# Nanobody design against an aphid 2-iminobutanoate/2-iminopropanoate deaminase

The target is 2-iminobutanoate/2-iminopropanoate deaminase isoform X2, from Aphididae.

Target sequence: MAGQAVKYGDTVYLSGALGLDVNTGKLVEGGAGPETTKALENIQRILEASQSSFRSVVKTTVLLADIKDGPTVNEIYKQFFVQPYPARAMFQVANLPLGAKIEIEVVAAVNK

Starting nanobody (numbered sequentially, not by an antibody scheme): QVQLQESGGGLVQAGGSLRLSCAASGSLSSIRFVGWYRQAPGKQRELVAHSIIGEPPTYADSVKGRFTISRDNAKNTVYLQMNSLKPEDTAVYYCNAIERLSEDRFGSYWGQGTQVTVSS

Predicted starting complex, target first:
Amino acid sequence: MAGQAVKYGDTVYLSGALGLDVNTGKLVEGGAGPETTKALENIQRILEASQSSFRSVVKTTVLLADIKDGPTVNEIYKQFFVQPYPARAMFQVANLPLGAKIEIEVVAAVNK
Amino acid sequence: QVQLQESGGGLVQAGGSLRLSCAASGSLSSIRFVGWYRQAPGKQRELVAHSIIGEPPTYADSVKGRFTISRDNAKNTVYLQMNSLKPEDTAVYYCNAIERLSEDRFGSYWGQGTQVTVSS
């Protein structure tokens, strides 16, 4: 069983985040748009608990169930990050857990 | 804390127009992103229009030239003007906002949706 975040030195590695409602444990309805928003909110919570922030994110990996969702995901994604943006890979995968439309994993520096 | 409430949905004949409103309980000036999504039964929620402060509005190809998003800061309300409506536009329409709470913190909010039904 993987933890939500692991610190090593001044770096924190987050598990891939899905658009899960933390209260129900289920994906939010509506597909890639709503799932992206929720995944980023989940990431925000974990970063804060790890003494980090979106500003301290250095790398993201964005996994899509369907590459055609890319433009929608991009417009939402850019609202949560400030320049300079973290390095990023974005690509389509065969399947994601729970039938998710998106998963985002993050590597960040610890604030300090 | 921002609450969003959509209104203005209803039944309209093809070729008609509707204006949707999304009233925000807080100041609209703190809301950098407002998006209108729609969801037909059995389909994924589609982002059809959005407004980002300081940028021109963006529209999905399926609604370009027919839909217009606008903001009224005095009324803390965002509008979606829908013209030349087609049966394919039938859906529940949702307002979504992403608010910048601080330099590094963001909040996101959804309305409950308003039904638009376009009859042929």

Every structure and every effect on binding described here is predicted by computation, not measured.

## Round 1: position 98

Lysine in place of Ile98, in the binder's CDR3, comes out far behind the starting design in the prediction. The isoleucine rests against target Gln79 and Phe80, whereas the lysine variant cannot be placed on the target with confidence. A charged side chain probably suits the nonpolar ring of Phe80 poorly. The starting sequence remains the working design.

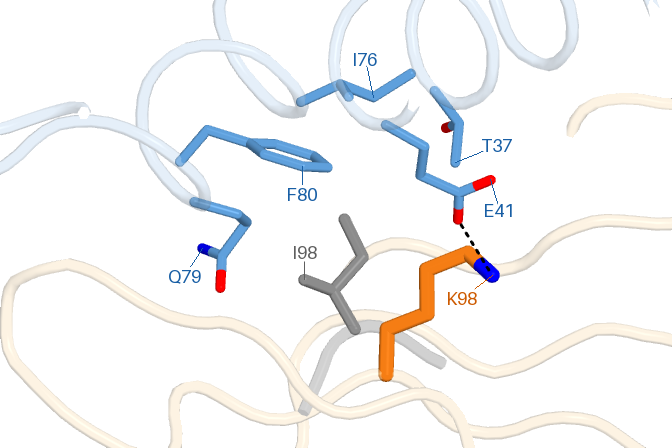
Lysine (orange) in place of binder Ile98 (gray), with target residues including Ile76, Gln79 and Phe80 in blue. These views use one predicted model apiece and draw its polar contacts as dashes; the text counts only contacts that most of the models share.

## Round 2: position 107

With glutamate in place of Gly107 in CDR3, the prediction is about level with the working design. Both residues only graze target Glu41. Elsewhere, binder Gln44 loses its hydrogen bond to target Asp69, and binder Phe106 loses contact with target Gln79. There seems to be room for a side chain here, but this one brings no gain and is not kept.

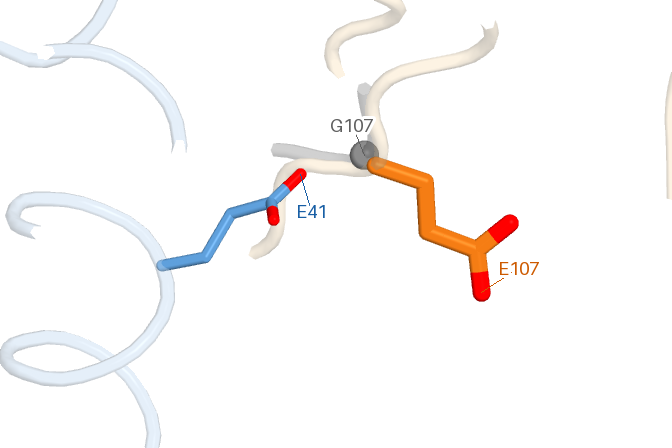
Glutamate in place of binder Gly107, beside target Glu41.

## Round 3: position 106

Tryptophan in place of Phe106, in CDR3, falls far behind in the prediction. The phenylalanine nestles against target Phe54, Gln79 and Phe80, while its backbone forms a hydrogen bond with target Gln44. The variant has no reliable modelled arrangement, which suggests that the larger double ring does not fit this aromatic patch.

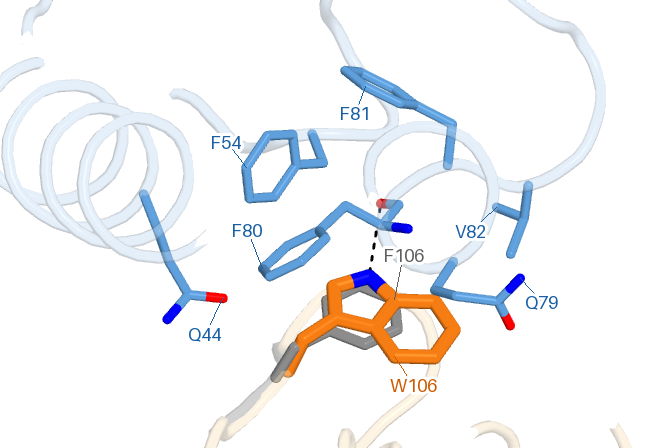
Tryptophan in place of binder Phe106, with target residues including Gln44, Phe54, Gln79 and Phe80.

## Round 4: position 55

The prediction puts proline in place of Glu55, in CDR2, far behind the working design. The glutamate forms a salt bridge with target Lys78, and with proline the binder's position becomes uncertain. Proline both removes the negative charge and restricts the loop's backbone, so either effect could be responsible.

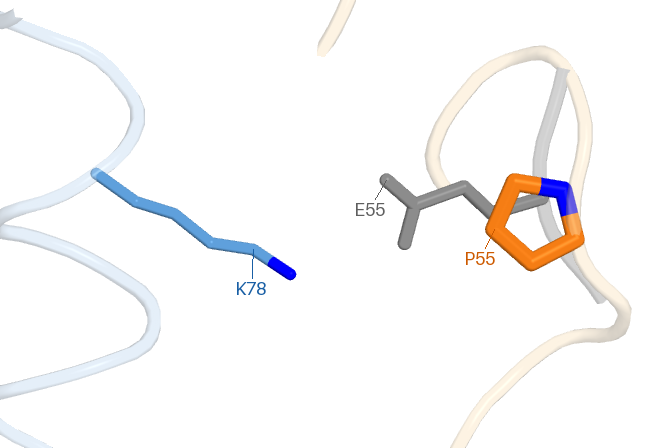
Proline in place of binder Glu55, laid onto the earlier design's pose, with target Lys78.

## Round 5: position 108

Aspartate in place of Ser108, in CDR3, comes out far behind in the prediction. The serine makes hydrogen bonds to target Glu41 through both its backbone and its hydroxyl. No dependable complex emerges with aspartate, which plausibly suffers from putting a negative charge where a hydrogen-bond donor faced the target's carboxylate.

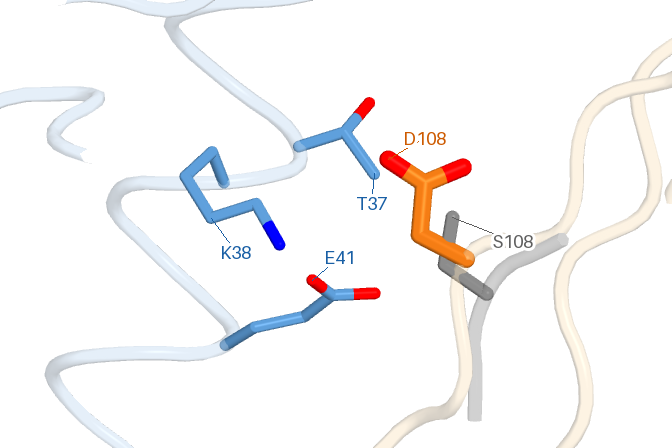
Aspartate in place of binder Ser108, laid onto the earlier design's pose, with target Thr37, Lys38 and Glu41.

## Round 6: position 108

Asparagine in place of binder Ser108 trails the working design by a wide margin in the prediction. Where serine engages target Glu41, this variant has no trustworthy contacts to compare. Asparagine is neutral and can donate hydrogen bonds, so charge repulsion cannot explain both this result and aspartate's. The position may need a hydroxyl held close to the backbone.

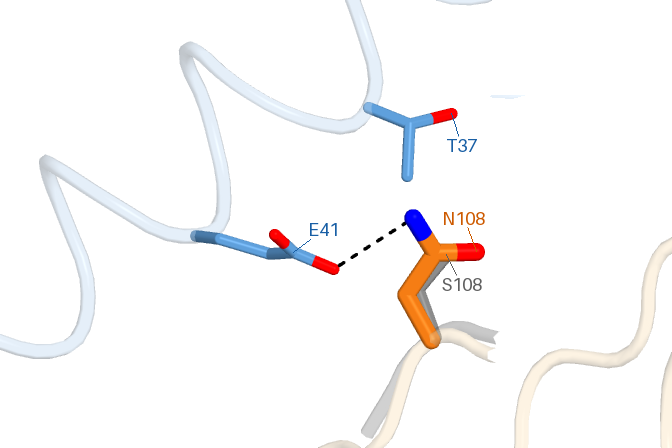
Asparagine in place of binder Ser108, near target Thr37 and Glu41.

## Round 7: position 33

In CDR1, threonine in place of Phe33 leaves the design far behind in the prediction. The phenyl ring lies against target Gln79, and without it the binder is not confidently docked. A small polar side chain probably cannot supply the same broad contact surface.

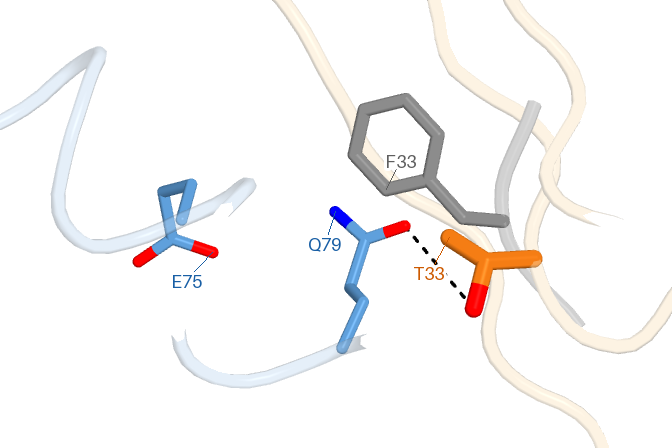
Threonine in place of binder Phe33, with target Glu75 and Gln79.

## Round 8: position 105

Leucine in place of Arg105, in CDR3, lands far behind the working design in the prediction. The arginine lies against Glu48, on a target helix, and forms a salt bridge with it. The leucine variant yields no convincing complex. Leucine offers nonpolar bulk but lacks arginine's charge and reach, so the missing ion pair is a likely cause.

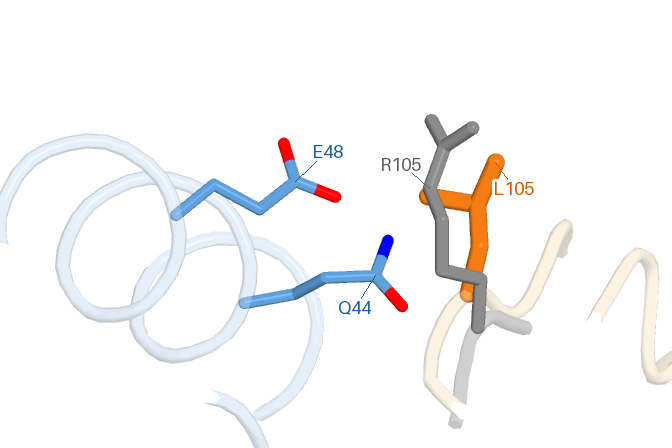
Leucine in place of binder Arg105, with target Gln44 and Glu48.

## Round 9: position 104

With histidine in place of Asp104 in CDR3, the design comes out behind in the prediction. Histidine touches target Ser53 and Arg55, just as aspartate does. In the framework, however, binder Gln44 loses its hydrogen bonds to target Asp69 and the backbone of target Ala32. Removing a negative charge beside Arg55 may shift how the binder sits, though the local contacts do not explain the result.

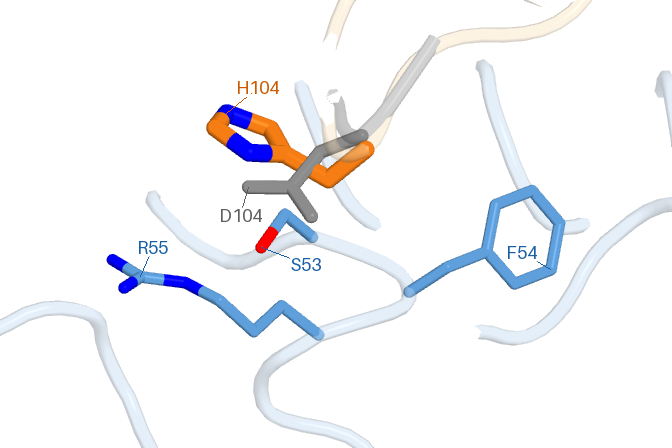
Histidine in place of binder Asp104, with target Ser53, Phe54 and Arg55.

## Round 10: position 105

Alanine in place of binder Arg105 is predicted to fall far behind. A methyl group cannot reproduce arginine's salt bridge to target Glu48, and the variant's placement is unresolved. Since both leucine and alanine fare badly, the long, positively charged side chain appears to be what matters here.

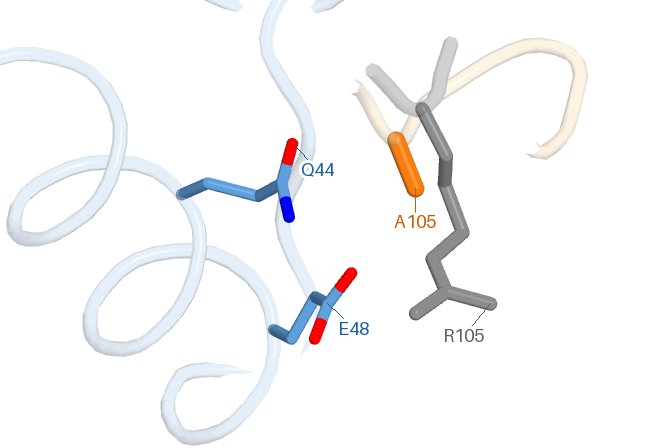
Alanine in place of binder Arg105, with target Gln44 and Glu48.

## Round 11: position 33

Histidine in place of binder Phe33 comes out far behind in the prediction. The original ring contacts target Gln79, but the histidine complex is too uncertain to interpret. Histidine is also flat and aromatic, so a ring alone seems insufficient. Phenylalanine's greater size or its nonpolar character probably counts too.

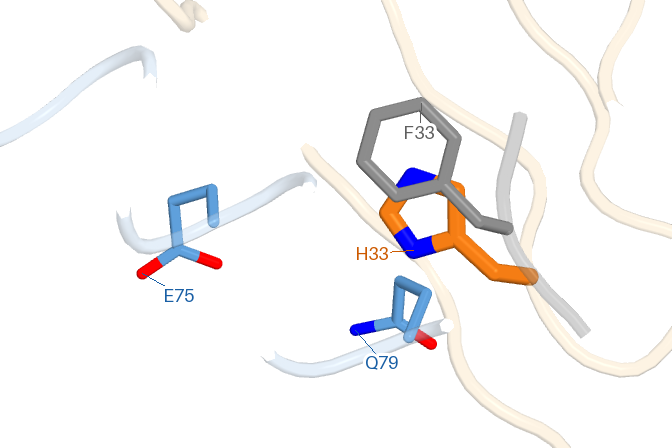
Histidine in place of binder Phe33, near target Glu75 and Gln79.

## Round 12: position 108

Threonine in place of binder Ser108 comes out ahead in the prediction. It keeps the side-chain hydrogen bond to target Glu41 and adds close contact with target Thr37, Glu41 and Phe80. The backbone hydrogen bond to Glu41 is lost, as is the bond between binder Gln44 and target Asp69.

Unlike aspartate and asparagine, threonine preserves serine's hydroxyl, and its extra methyl group likely fills spare space against the target's helices. The substitution is carried forward into the working design.

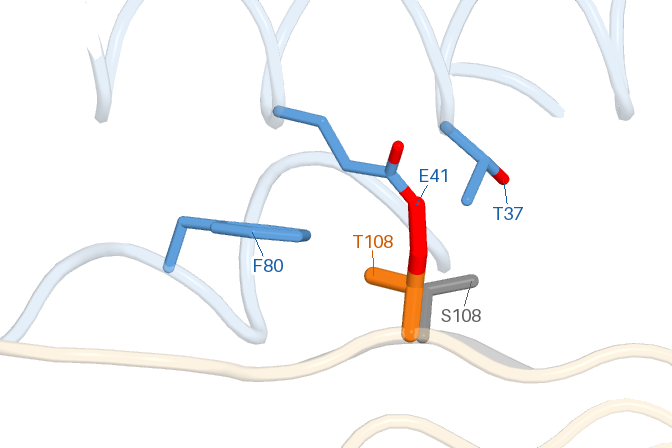
Threonine in place of binder Ser108, with target Thr37, Glu41 and Phe80.

## Round 13: position 33

Asparagine in place of binder Phe33 drops far behind the updated working design in the prediction. Phenylalanine leans on target Gln79, and although an amide could in principle form a hydrogen bond with that glutamine, no credible binding mode appears. Threonine, histidine and asparagine together point to a need for a large nonpolar surface here.

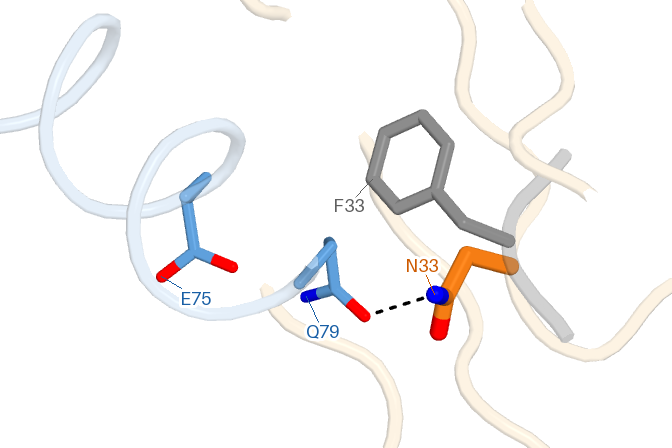
Asparagine in place of binder Phe33, with target Glu75 and Gln79.

## Round 14: position 52

In CDR2, leucine in place of Ile52 comes out far behind in the prediction. Both side chains sit against target Gln79, so the contacts do not account for the gap. The two are isomers, but isoleucine branches at the beta carbon, next to the backbone, and leucine branches one carbon farther out. That difference in shape may matter to the loop.

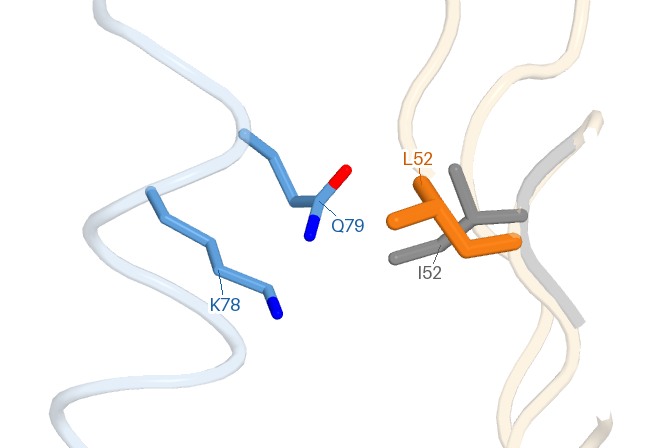
Leucine in place of binder Ile52, with target Lys78 and Gln79.

## Round 15: position 52

Valine in place of binder Ile52 moves the design ahead in the prediction. The shorter side chain only brushes target Gln79, where isoleucine makes fuller contact, so added contact at this position is not the explanation. Valine retains the beta branch that leucine lacks, and it may support the same loop shape with less crowding. Val52 joins Thr108 in the working design.

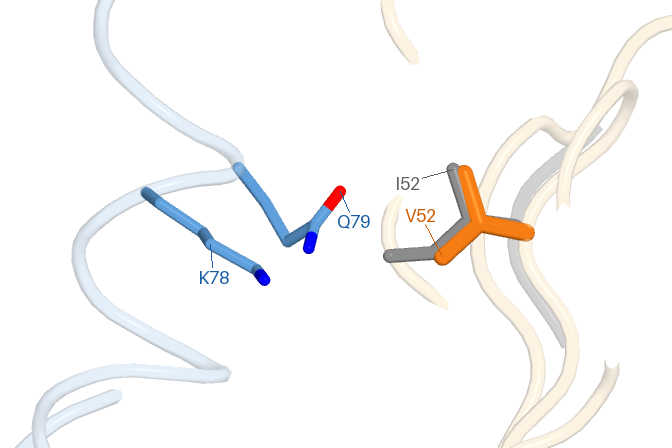
Valine in place of binder Ile52, with target Lys78 and Gln79.

## Round 16: position 106

Tryptophan in place of binder Phe106, now alongside Val52 and Thr108, comes out far behind in the prediction. In this working design, phenylalanine meets target Phe54 and Phe80 and keeps its backbone hydrogen bond to target Gln44. As in round 3, the tryptophan variant cannot be positioned reliably. The two retained substitutions apparently make the larger ring no easier to accommodate.

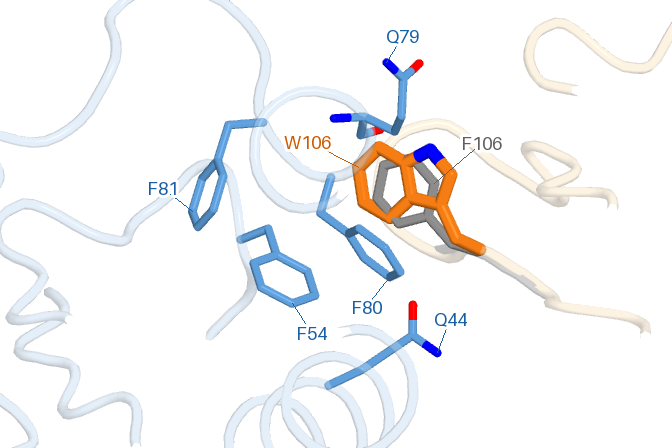
Tryptophan in place of binder Phe106, with target Gln44, Phe54, Gln79, Phe80 and Phe81.

## Round 17: position 106

The prediction places valine in place of binder Phe106 far behind the working design. Valine keeps the backbone hydrogen bond to target Gln44 and the contact with target Phe80, but no longer reaches target Phe54.

The wider interface changes too. Binder Phe33 gains contact with target Glu75, and binder Arg100 forms hydrogen bonds to the backbone of target Gln79 and Phe80. Meanwhile, binder Gln44 loses its contacts with target Gly31 and Ala32, and binder Arg45 comes away from target Pro34. With valine seemingly too small and tryptophan too large, phenylalanine looks well sized to span target Phe54 and Phe80.

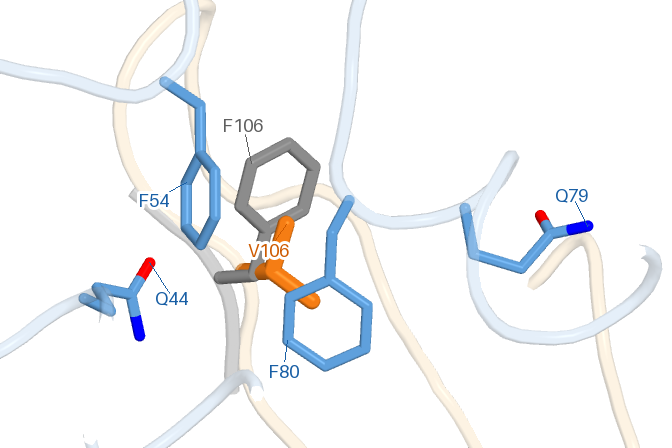
Valine in place of binder Phe106, with target Gln44, Phe54, Gln79 and Phe80.

## The resulting design

The best design overall is the working design from round 15, with valine in place of Ile52 and threonine in place of Ser108. It comes out ahead of the starting nanobody in the prediction, and its interface is modelled with moderate confidence.

Final sequence: QVQLQESGGGLVQAGGSLRLSCAASGSLSSIRFVGWYRQAPGKQRELVAHSVIGEPPTYADSVKGRFTISRDNAKNTVYLQMNSLKPEDTAVYYCNAIERLSEDRFGTYWGQGTQVTVSS

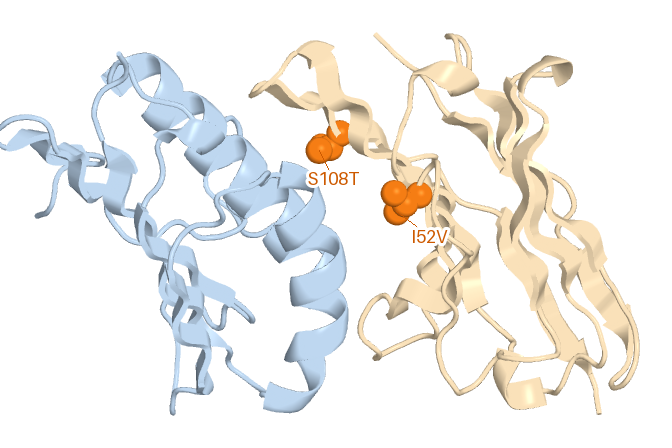
The whole final complex, with the target in pale blue, the binder in pale orange and the side chains that differ from the start as orange spheres.

## What this target wants from a binder

The predictions favor a CDR3 that fits closely against the target's aromatic patch. That means phenylalanine at 106 against target Phe54 and Phe80, and nonpolar isoleucine at 98 against target Gln79 and Phe80. Threonine at 108 adds to this packing while offering a hydroxyl to target Glu41. Near target Gln79, the preferred binder residues are phenylalanine at 33 and a small beta-branched side chain, valine, at 52.

They also favor complementary charges, with binder Arg105 paired to target Glu48 and aspartate at 104 near target Ser53 and Arg55. Glutamate is preferred to proline at binder position 55, although its salt bridge to target Lys78 is not among the final contacts.

Other contacts in the final model are untested by substitution. Binder Glu103 pairs with target Arg55, and binder His50 forms a hydrogen bond with target Glu75. The framework residues Gln44, Arg45 and Trp110 meet the target between Gly30 and Pro34, with binder Gln44 also bonding to target Asp69.

On the binder, the predictions argue against lysine at 98, tryptophan or valine at 106, smaller polar residues at 33, and aspartate or asparagine at 108. They also disfavor leucine or alanine at 105, histidine at 104 and leucine at 52. Glutamate at 107 is tolerated but brings no predicted benefit.